The target was the catalytic domain of a D-isomer specific 2-hydroxyacid dehydrogenase family protein from Sphingobacteriaceae: MKVVAYNIKPEEKEILVLANGKLHDLTLICNELNYSTVHYAIGKKAIIVSDDDILDKNILRELKSLGVQYLITRSIGTLHIDTEEASLLNIKIANTPYENQTIEGVARQTIRNLNLWENGKCVGRACCCANDCAALEDKSKHLKDGE

The starting design was a minibinder of 73 residues: QGYIYDNEAIAKEILEEMGVDEKDQKEILKKLEKSGFFEIEHYFKDGDKEAAKKEIKLILEPAVKEHLKKKNQ

This is the structural model for those sequences.
């Protein structure tokens, strides 16, 4: 599928490309996702973000209007994402929740999520539905450093 | 392992094809530079220049329309 990744650091770039191989069409953006960069998602089916990107209602609505259906955050936490608005927009959300949290491990989890969705499958434990996912556990406004 | 394209050269080519005058081209390209457009990398399965040009045009056409609309306010 056509994919755009935001907030890509130099050390992440090659690792994500290698994990992808030739499975998906990747567009990699070093800049954060914001109102000045959101339009780079035009024609992309999936978006990959970090926990430093803020996906409020307005950003999510713009992403939907550009054709985005899938959202992956390269984090366990989802406090940076308005998951209720994403649910209303029918945007599916996944995180990277598995034990290997190295840059390579996160990249492999990211590509696994894309592959599952492309094949019409559930992402399983990585699913971040607003009403019944890790959002209640990881989205505390009383954020705990070191989690 | 993927294809890295000169997004600035391709954008200038598209702006010229659209008949955008040189002053407006400079202003549009400056806005794109500030948002990191020229640092975007594409790793397409079947990548060629035409695939990259198509993607850049999708971004650029709305930006041109918005720029010209604001100028006429």

The site centered on an exposed target strand running from Asp25 to Ile29. Binder residues 41 to 43 lay alongside it, with Glu41 and Tyr43 making backbone hydrogen bonds to target Leu28 and Leu26. To one side, the binder reached the target helix bearing Lys13 and Val17. To the other, binder Ser35, Phe37, Ile40 and Ile59 gathered around target Tyr40, while binder Glu55 formed salt bridges with target Lys2 and Lys44. All structures and binding outcomes described here were computed, and none was measured.

The first variant changed Phe37 to Gln, Glu39 to Asp and Glu41 to Val, which greatly impaired predicted binding. No reliable complex could be modelled. Phe37 had rested against target Tyr40, Glu39 against target Cys30, and Glu41 had paired with target Lys13. Losing an aromatic contact and a salt bridge together may explain the result, but the mutations could not be judged separately.

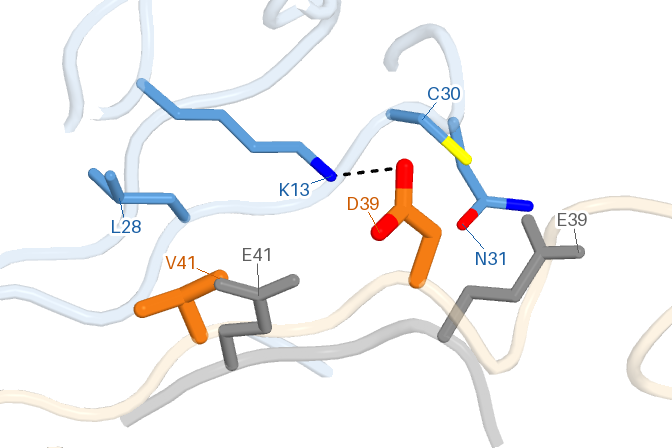
Glu41 to Val and Glu39 to Asp near target Lys13, Leu28, Cys30 and Asn31, with old side chains gray, new ones orange and target residues blue. In every panel, a dashed line is a polar contact in that particular model; the text counts only contacts that most of the models share.

The His42 to Phe substitution enhanced predicted affinity, and this variant became the running best. Histidine had both touched and hydrogen-bonded to target Thr27, whereas phenylalanine kept only the packing. The hydrogen bond was evidently dispensable. A nonpolar ring may cover the threonine's methyl group better, and it costs less to remove from water.

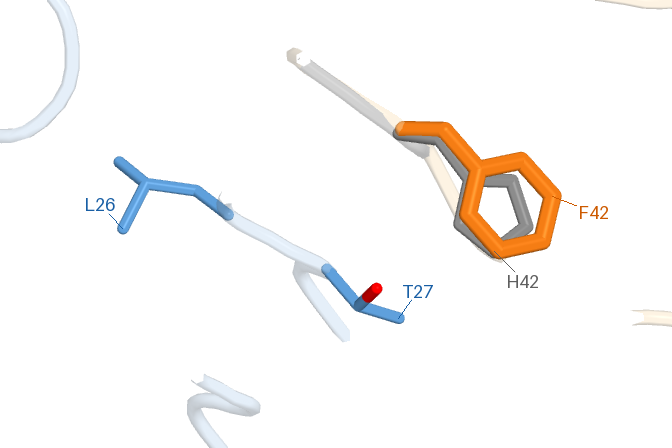
His42 to Phe beside target Leu26 and Thr27.

A binder with Glu41 to Met, Leu58 to Thr and Ile59 to Val was predicted to be a far weaker hit than the running best, and its position on the target was uncertain. Methionine could not replace the charge pairing with target Lys13. The other mutations shortened helix side chains that had grazed target Ile42 and contacted target Tyr40, respectively.

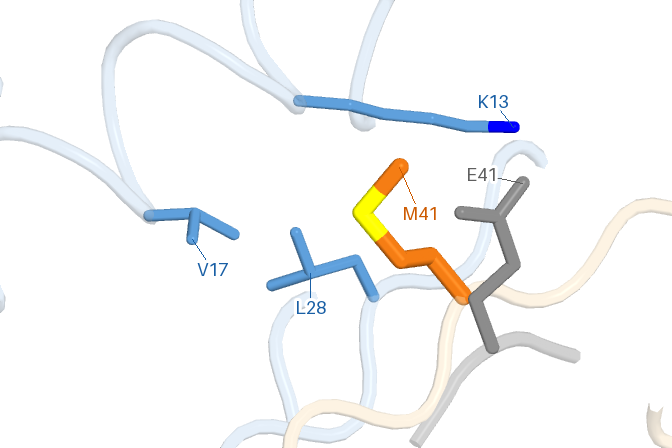
Glu41 to Met near target Lys13, Val17 and Leu28.

After Ser35 to Arg, Gly36 to Glu, Phe42 to Asp and Phe44 to Leu, predicted affinity fell sharply, and no dependable binding mode emerged. Ser35 had hydrogen-bonded to target Tyr40, with Gly36 close by, so larger residues may have crowded that corner. Aspartate also put a charge where a ring had covered target Thr27, and leucine replaced the ring lying against target Asp25.

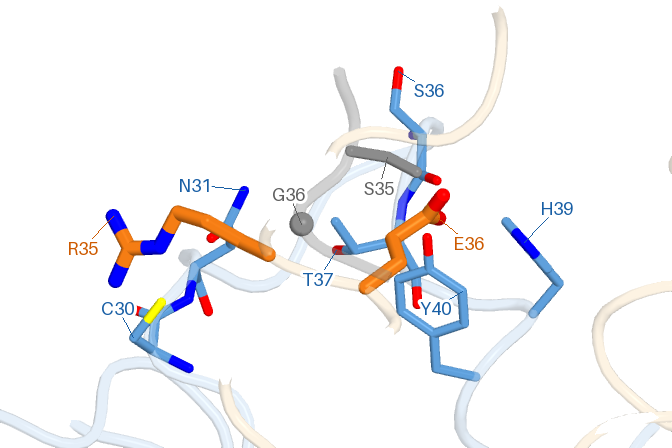
Ser35 to Arg and Gly36 to Glu, laid onto the earlier pose, near target Asn31, Ser36 and Tyr40.

Combining Tyr3 to Phe, Phe42 to Tyr, Lys45 to Glu and Glu55 to Ala severely impaired predicted binding. The complex could not be modelled with confidence. The mutations removed the hydroxyl that had bonded to target Lys22, added one near target Thr27, placed an acid near target Asp25, and eliminated the carboxylate shared by target Lys2 and Lys44. Any of these could have contributed.

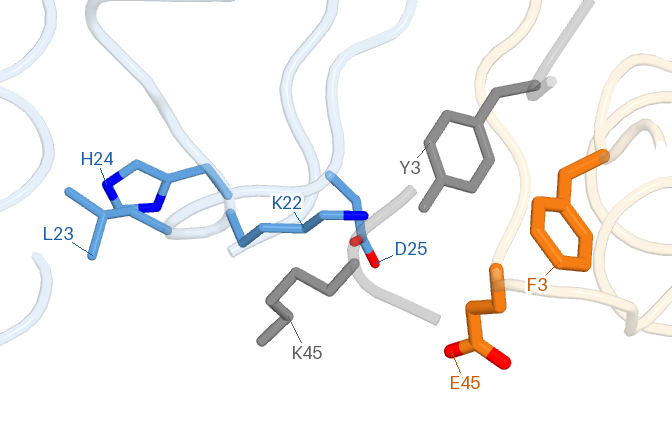
Lys45 to Glu and Tyr3 to Phe, laid onto the earlier pose, near target Lys22, Leu23, His24 and Asp25.

The substitutions Leu32 to Ile, Lys45 to Ile and Ile59 to Val reduced predicted affinity. Ile45 kept the contact with target Lys22 and the backbone hydrogen bond to target Asp25, and also reached target His24. Residue 32 still brushed target Tyr40, and residue 59 still lay against it. These contacts did not explain the decline, although losing a positive charge near Asp25 was one possibility.

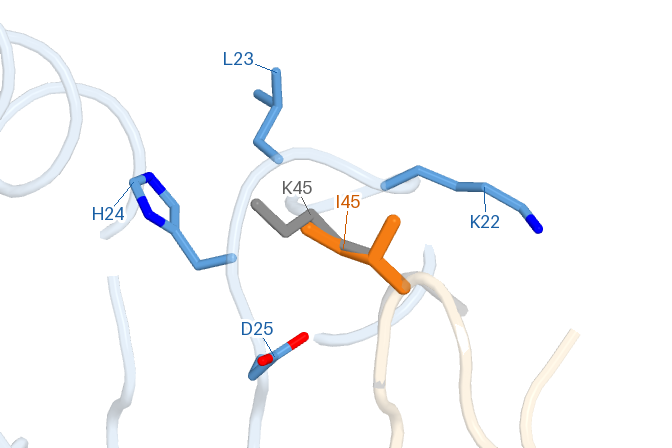
Lys45 to Ile beside target Lys22, Leu23, His24 and Asp25.

The binder with Ile4 to Tyr was a comparable hit to the running best in the predictions, and the mutation was not kept. Neither side chain made lasting contact with the target, so the added ring apparently had little to act on.

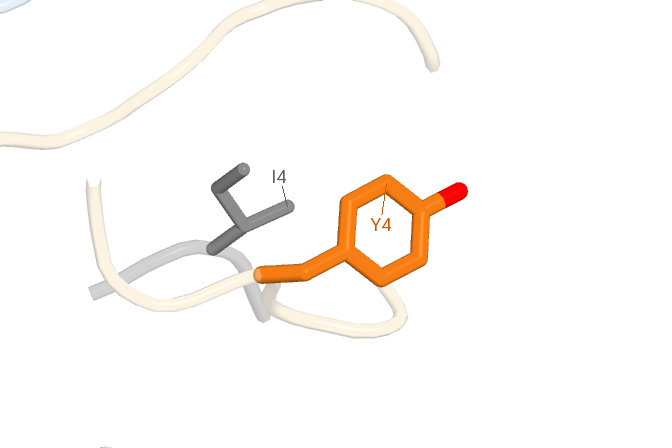
Ile4 to Tyr, with no target residue close enough to be drawn.

Following Glu41 to Lys and Leu58 to His, predicted affinity was greatly reduced, with no trustworthy placement of the binder. The charge reversal would be expected to turn attraction to target Lys13 into repulsion. Histidine also brought polarity close to target Ile42, so position 41 was a likely cause but not an isolated one.

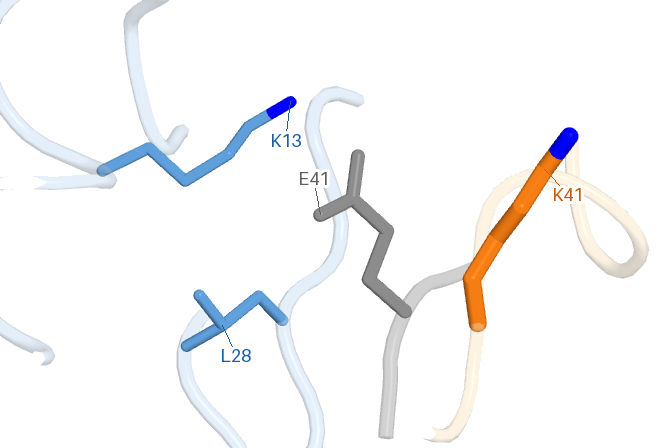
Glu41 to Lys, laid onto the earlier pose, near target Lys13 and Leu28.

The pairing of Phe37 to Tyr with Ile40 to Met impaired predicted binding. Tyr37 still met target Tyr40, and Met40 retained the contacts with target Ile29 and Tyr40 while extending to Thr27. A wider reach was therefore no guarantee of improvement. Ordering a flexible methionine or accommodating a new hydroxyl may have carried a cost.

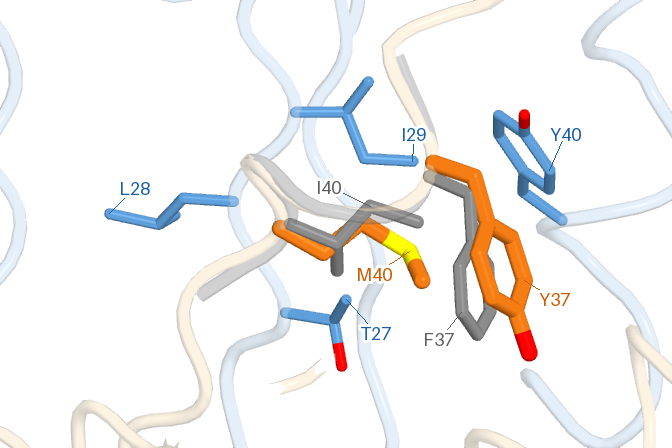
Ile40 to Met and Phe37 to Tyr among target Thr27, Leu28, Ile29 and Tyr40.

The substitutions Phe42 to Ala and Glu55 to Gly markedly reduced predicted affinity and left the binding mode unresolved. Alanine offered little surface to cover target Thr27. Glycine could form no salt bridge with target Lys2 or Lys44, and it also tends to destabilize a helix.

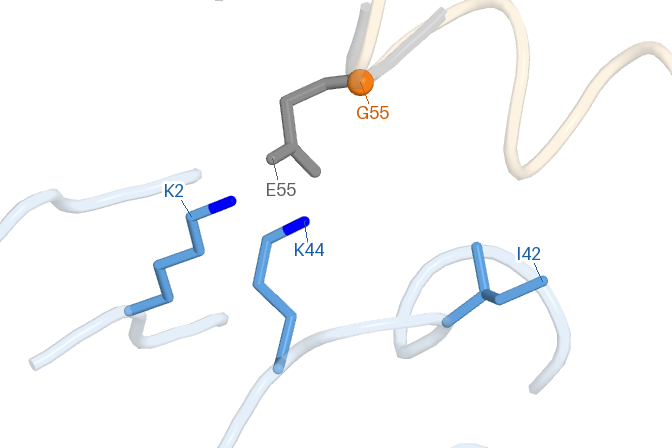
Glu55 to Gly, laid onto the earlier pose, near target Lys2, Ile42 and Lys44.

With Ile40 to Leu and Pro62 to Leu, the binder was predicted to be a stronger hit, and it became the running best. Leu40 contacted target Ile29 and Tyr40, as isoleucine had. Leu62 settled against target Ile42, which proline had only skimmed. Better hydrophobic contact and the removal of a proline from a helix were plausible benefits, though neither mutation was tested alone.

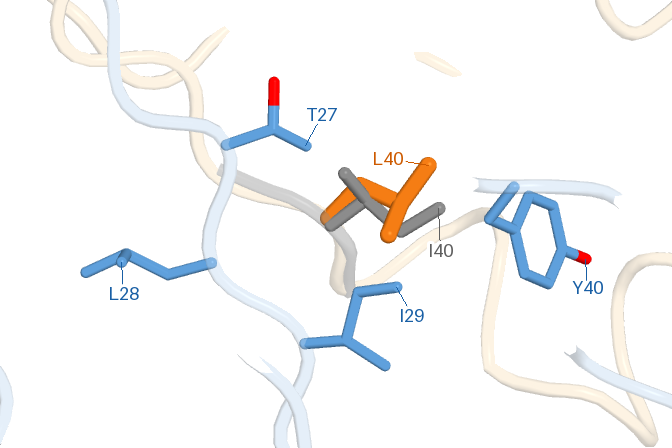
Ile40 to Leu among target Thr27, Leu28, Ile29 and Tyr40.

After Gly2 to Asn, Phe44 to Leu and Leu58 to Glu, predicted affinity improved, and all three were carried forward. Residue 2 had no persistent target contact in either form. Leu44 stayed against target Asp25 but lost phenylalanine's contact with target Leu26. Glu58 preserved the contact with target Ile42, and binder Leu32 now leaned on target Tyr40. An acid near the target's lysines may have helped. Since Phe44 to Leu was tolerated here, it was probably not the main cause of the earlier decline that included it.

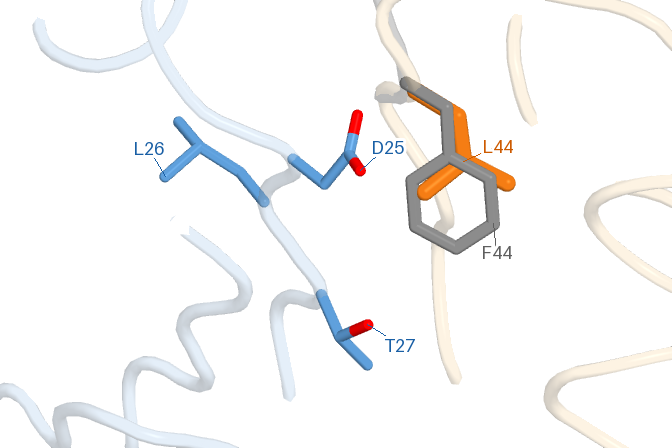
Phe44 to Leu beside target Asp25, Leu26 and Thr27.

The next variant, with Leu32 to Tyr, Glu39 to Arg, Phe42 to Leu and Ile59 to Val, showed greatly impaired predicted binding. Residue 32 lost its packing and backbone hydrogen bond with target Tyr40 and engaged target His39 instead. Leu42 only brushed target Leu26 and Thr27, where phenylalanine had sat firmly on the threonine. Arg39 made glancing contacts, and Val59 remained against target Tyr40. The shifts at positions 32 and 42 seemed the likeliest causes.

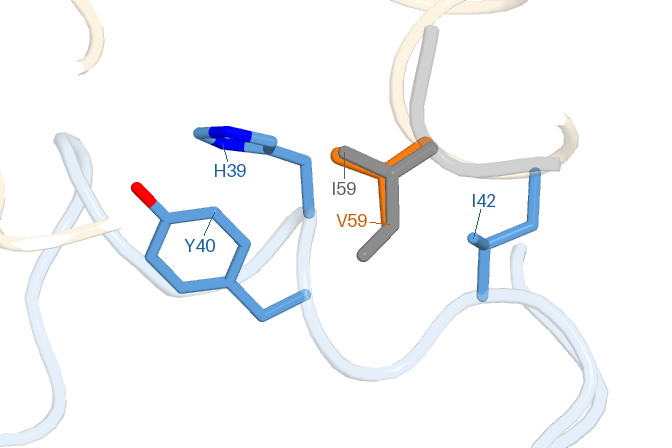
Ile59 to Val near target His39, Tyr40 and Ile42.

The substitutions Leu32 to Lys, Phe37 to Val and Tyr43 to Ile strongly reduced predicted affinity, and no credible complex was obtained. The first two altered the hydrophobic surroundings of target Tyr40. The third removed the ring spanning target Val17 and Leu28. Isoleucine suits a strand, but may have been too short to cover that patch.

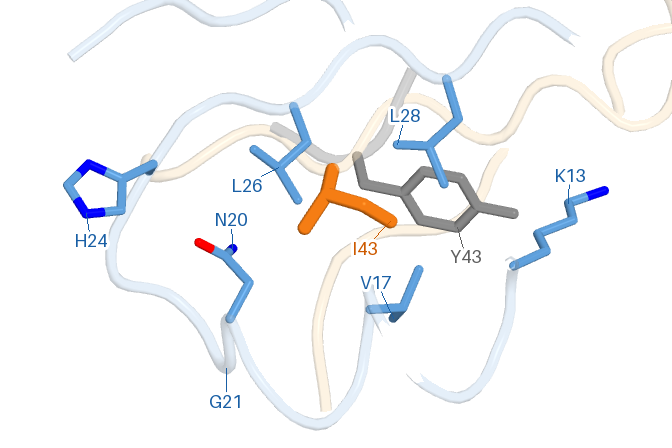
Tyr43 to Ile near target Lys13, Val17, Leu26 and Leu28.

A binder carrying Asn7 to Lys, Lys30 to Ser and Ala63 to Met was predicted to be a weaker hit than the running best. Positions 7 and 30 remained without stable target contacts. Met63 newly reached target His39, but binder Leu32 lost its packing against target Tyr40, suggesting an unfavorable exchange.

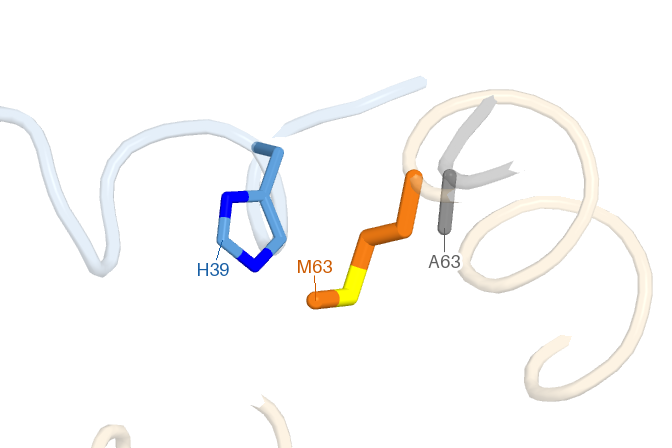
Ala63 to Met beside target His39.

After Glu41 to Asp, Phe42 to Asn, Glu58 to Arg and Leu62 to Glu, predicted affinity dropped steeply, and the binder could not be placed reliably. Aspartate kept the charge but had less reach toward target Lys13, and asparagine removed the ring over target Thr27. Arginine reversed a charge near target Ile42 and the neighboring lysines, while glutamate replaced a leucine that had touched target His39 and Ile42.

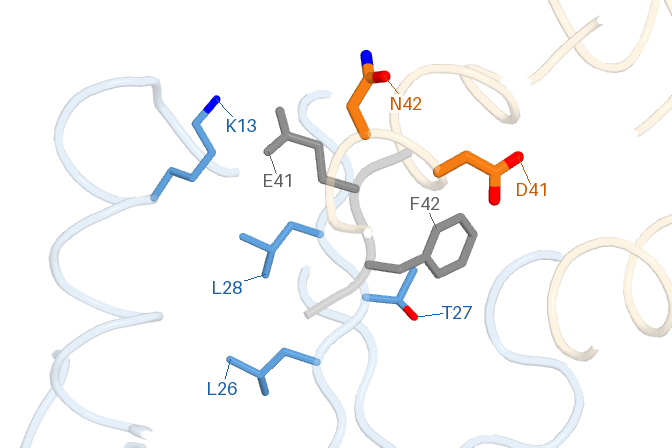
Glu41 to Asp and Phe42 to Asn, laid onto the earlier pose, near target Lys13, Leu26, Thr27 and Leu28.

Changing Phe37 to Leu, Leu40 to Glu and Tyr43 to Leu severely impaired predicted binding, again without a well-defined complex. Glutamate would have put a charge against target Ile29 and Tyr40, where leucine had been. The aromatic rings facing target Tyr40 and the Val17 and Leu28 patch were lost at the same time.

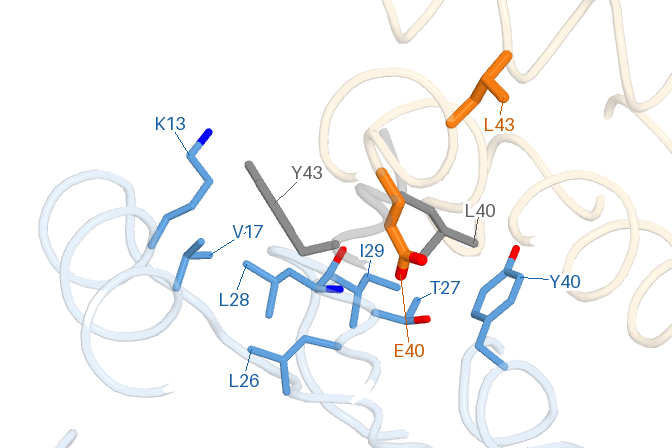
Tyr43 to Leu and Leu40 to Glu, laid onto the earlier pose, near target Val17, Leu28, Ile29 and Tyr40.

The substitutions Glu16 to Asp, Asp48 to Ser, Ala52 to Val and Lys57 to Arg enhanced predicted affinity and were retained. None of these positions held a consistent target contact before or after, and binder Leu62 lost its packing against target Ile42. The contacts did not account for the gain, which may have arisen indirectly through the binder's fold or charge.

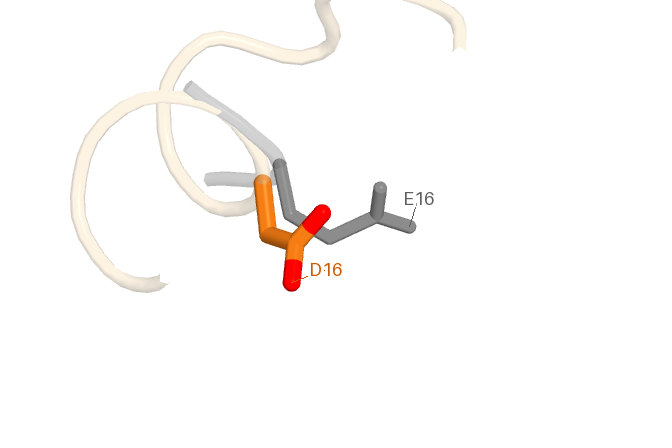
Glu16 to Asp, with no target residue close enough to be drawn.

This variant was the best overall, with a confidently modelled interface and far better predicted binding than the starting design: QNYIYDNEAIAKEILDEMGVDEKDQKEILKKLEKSGFFELEFYLKDGSKEAVKKEIREILELAVKEHLKKKNQ

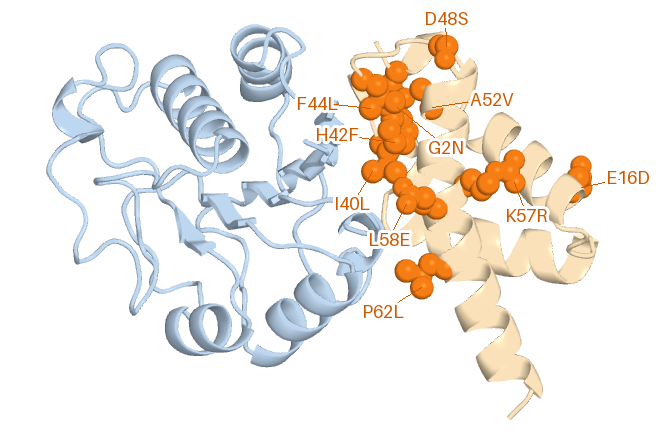
The final complex, with the target pale blue, the binder pale orange and side chains that differ from the start as orange spheres.

The predictions favored a binder strand paired with target Leu26 and Leu28, presenting Glu41 to target Lys13, Phe42 to target Thr27, and Tyr43 to target Val17 and Leu28. Around target Tyr40, they favored hydrophobic Leu32, Phe37, Leu40 and Ile59, together with a small hydrogen-bonding Ser35. Binder Leu44 and Lys45 covered the Asp25 end of the target strand, and Leu62 rested against target His39. Acids suited the target's basic edge, where binder Glu55 paired with Lys2 and Lys44, and Glu58 paired with Lys2 in the final model.

The predictions disfavored variants that replaced Glu41 or Glu55, shrank the aromatic residues at 37, 42 or 43, or introduced charge at binder positions 32 and 40. Among these preferences, only phenylalanine over histidine at position 42 was established by a single mutation, and the rest were inferred from combinations and modelled contacts.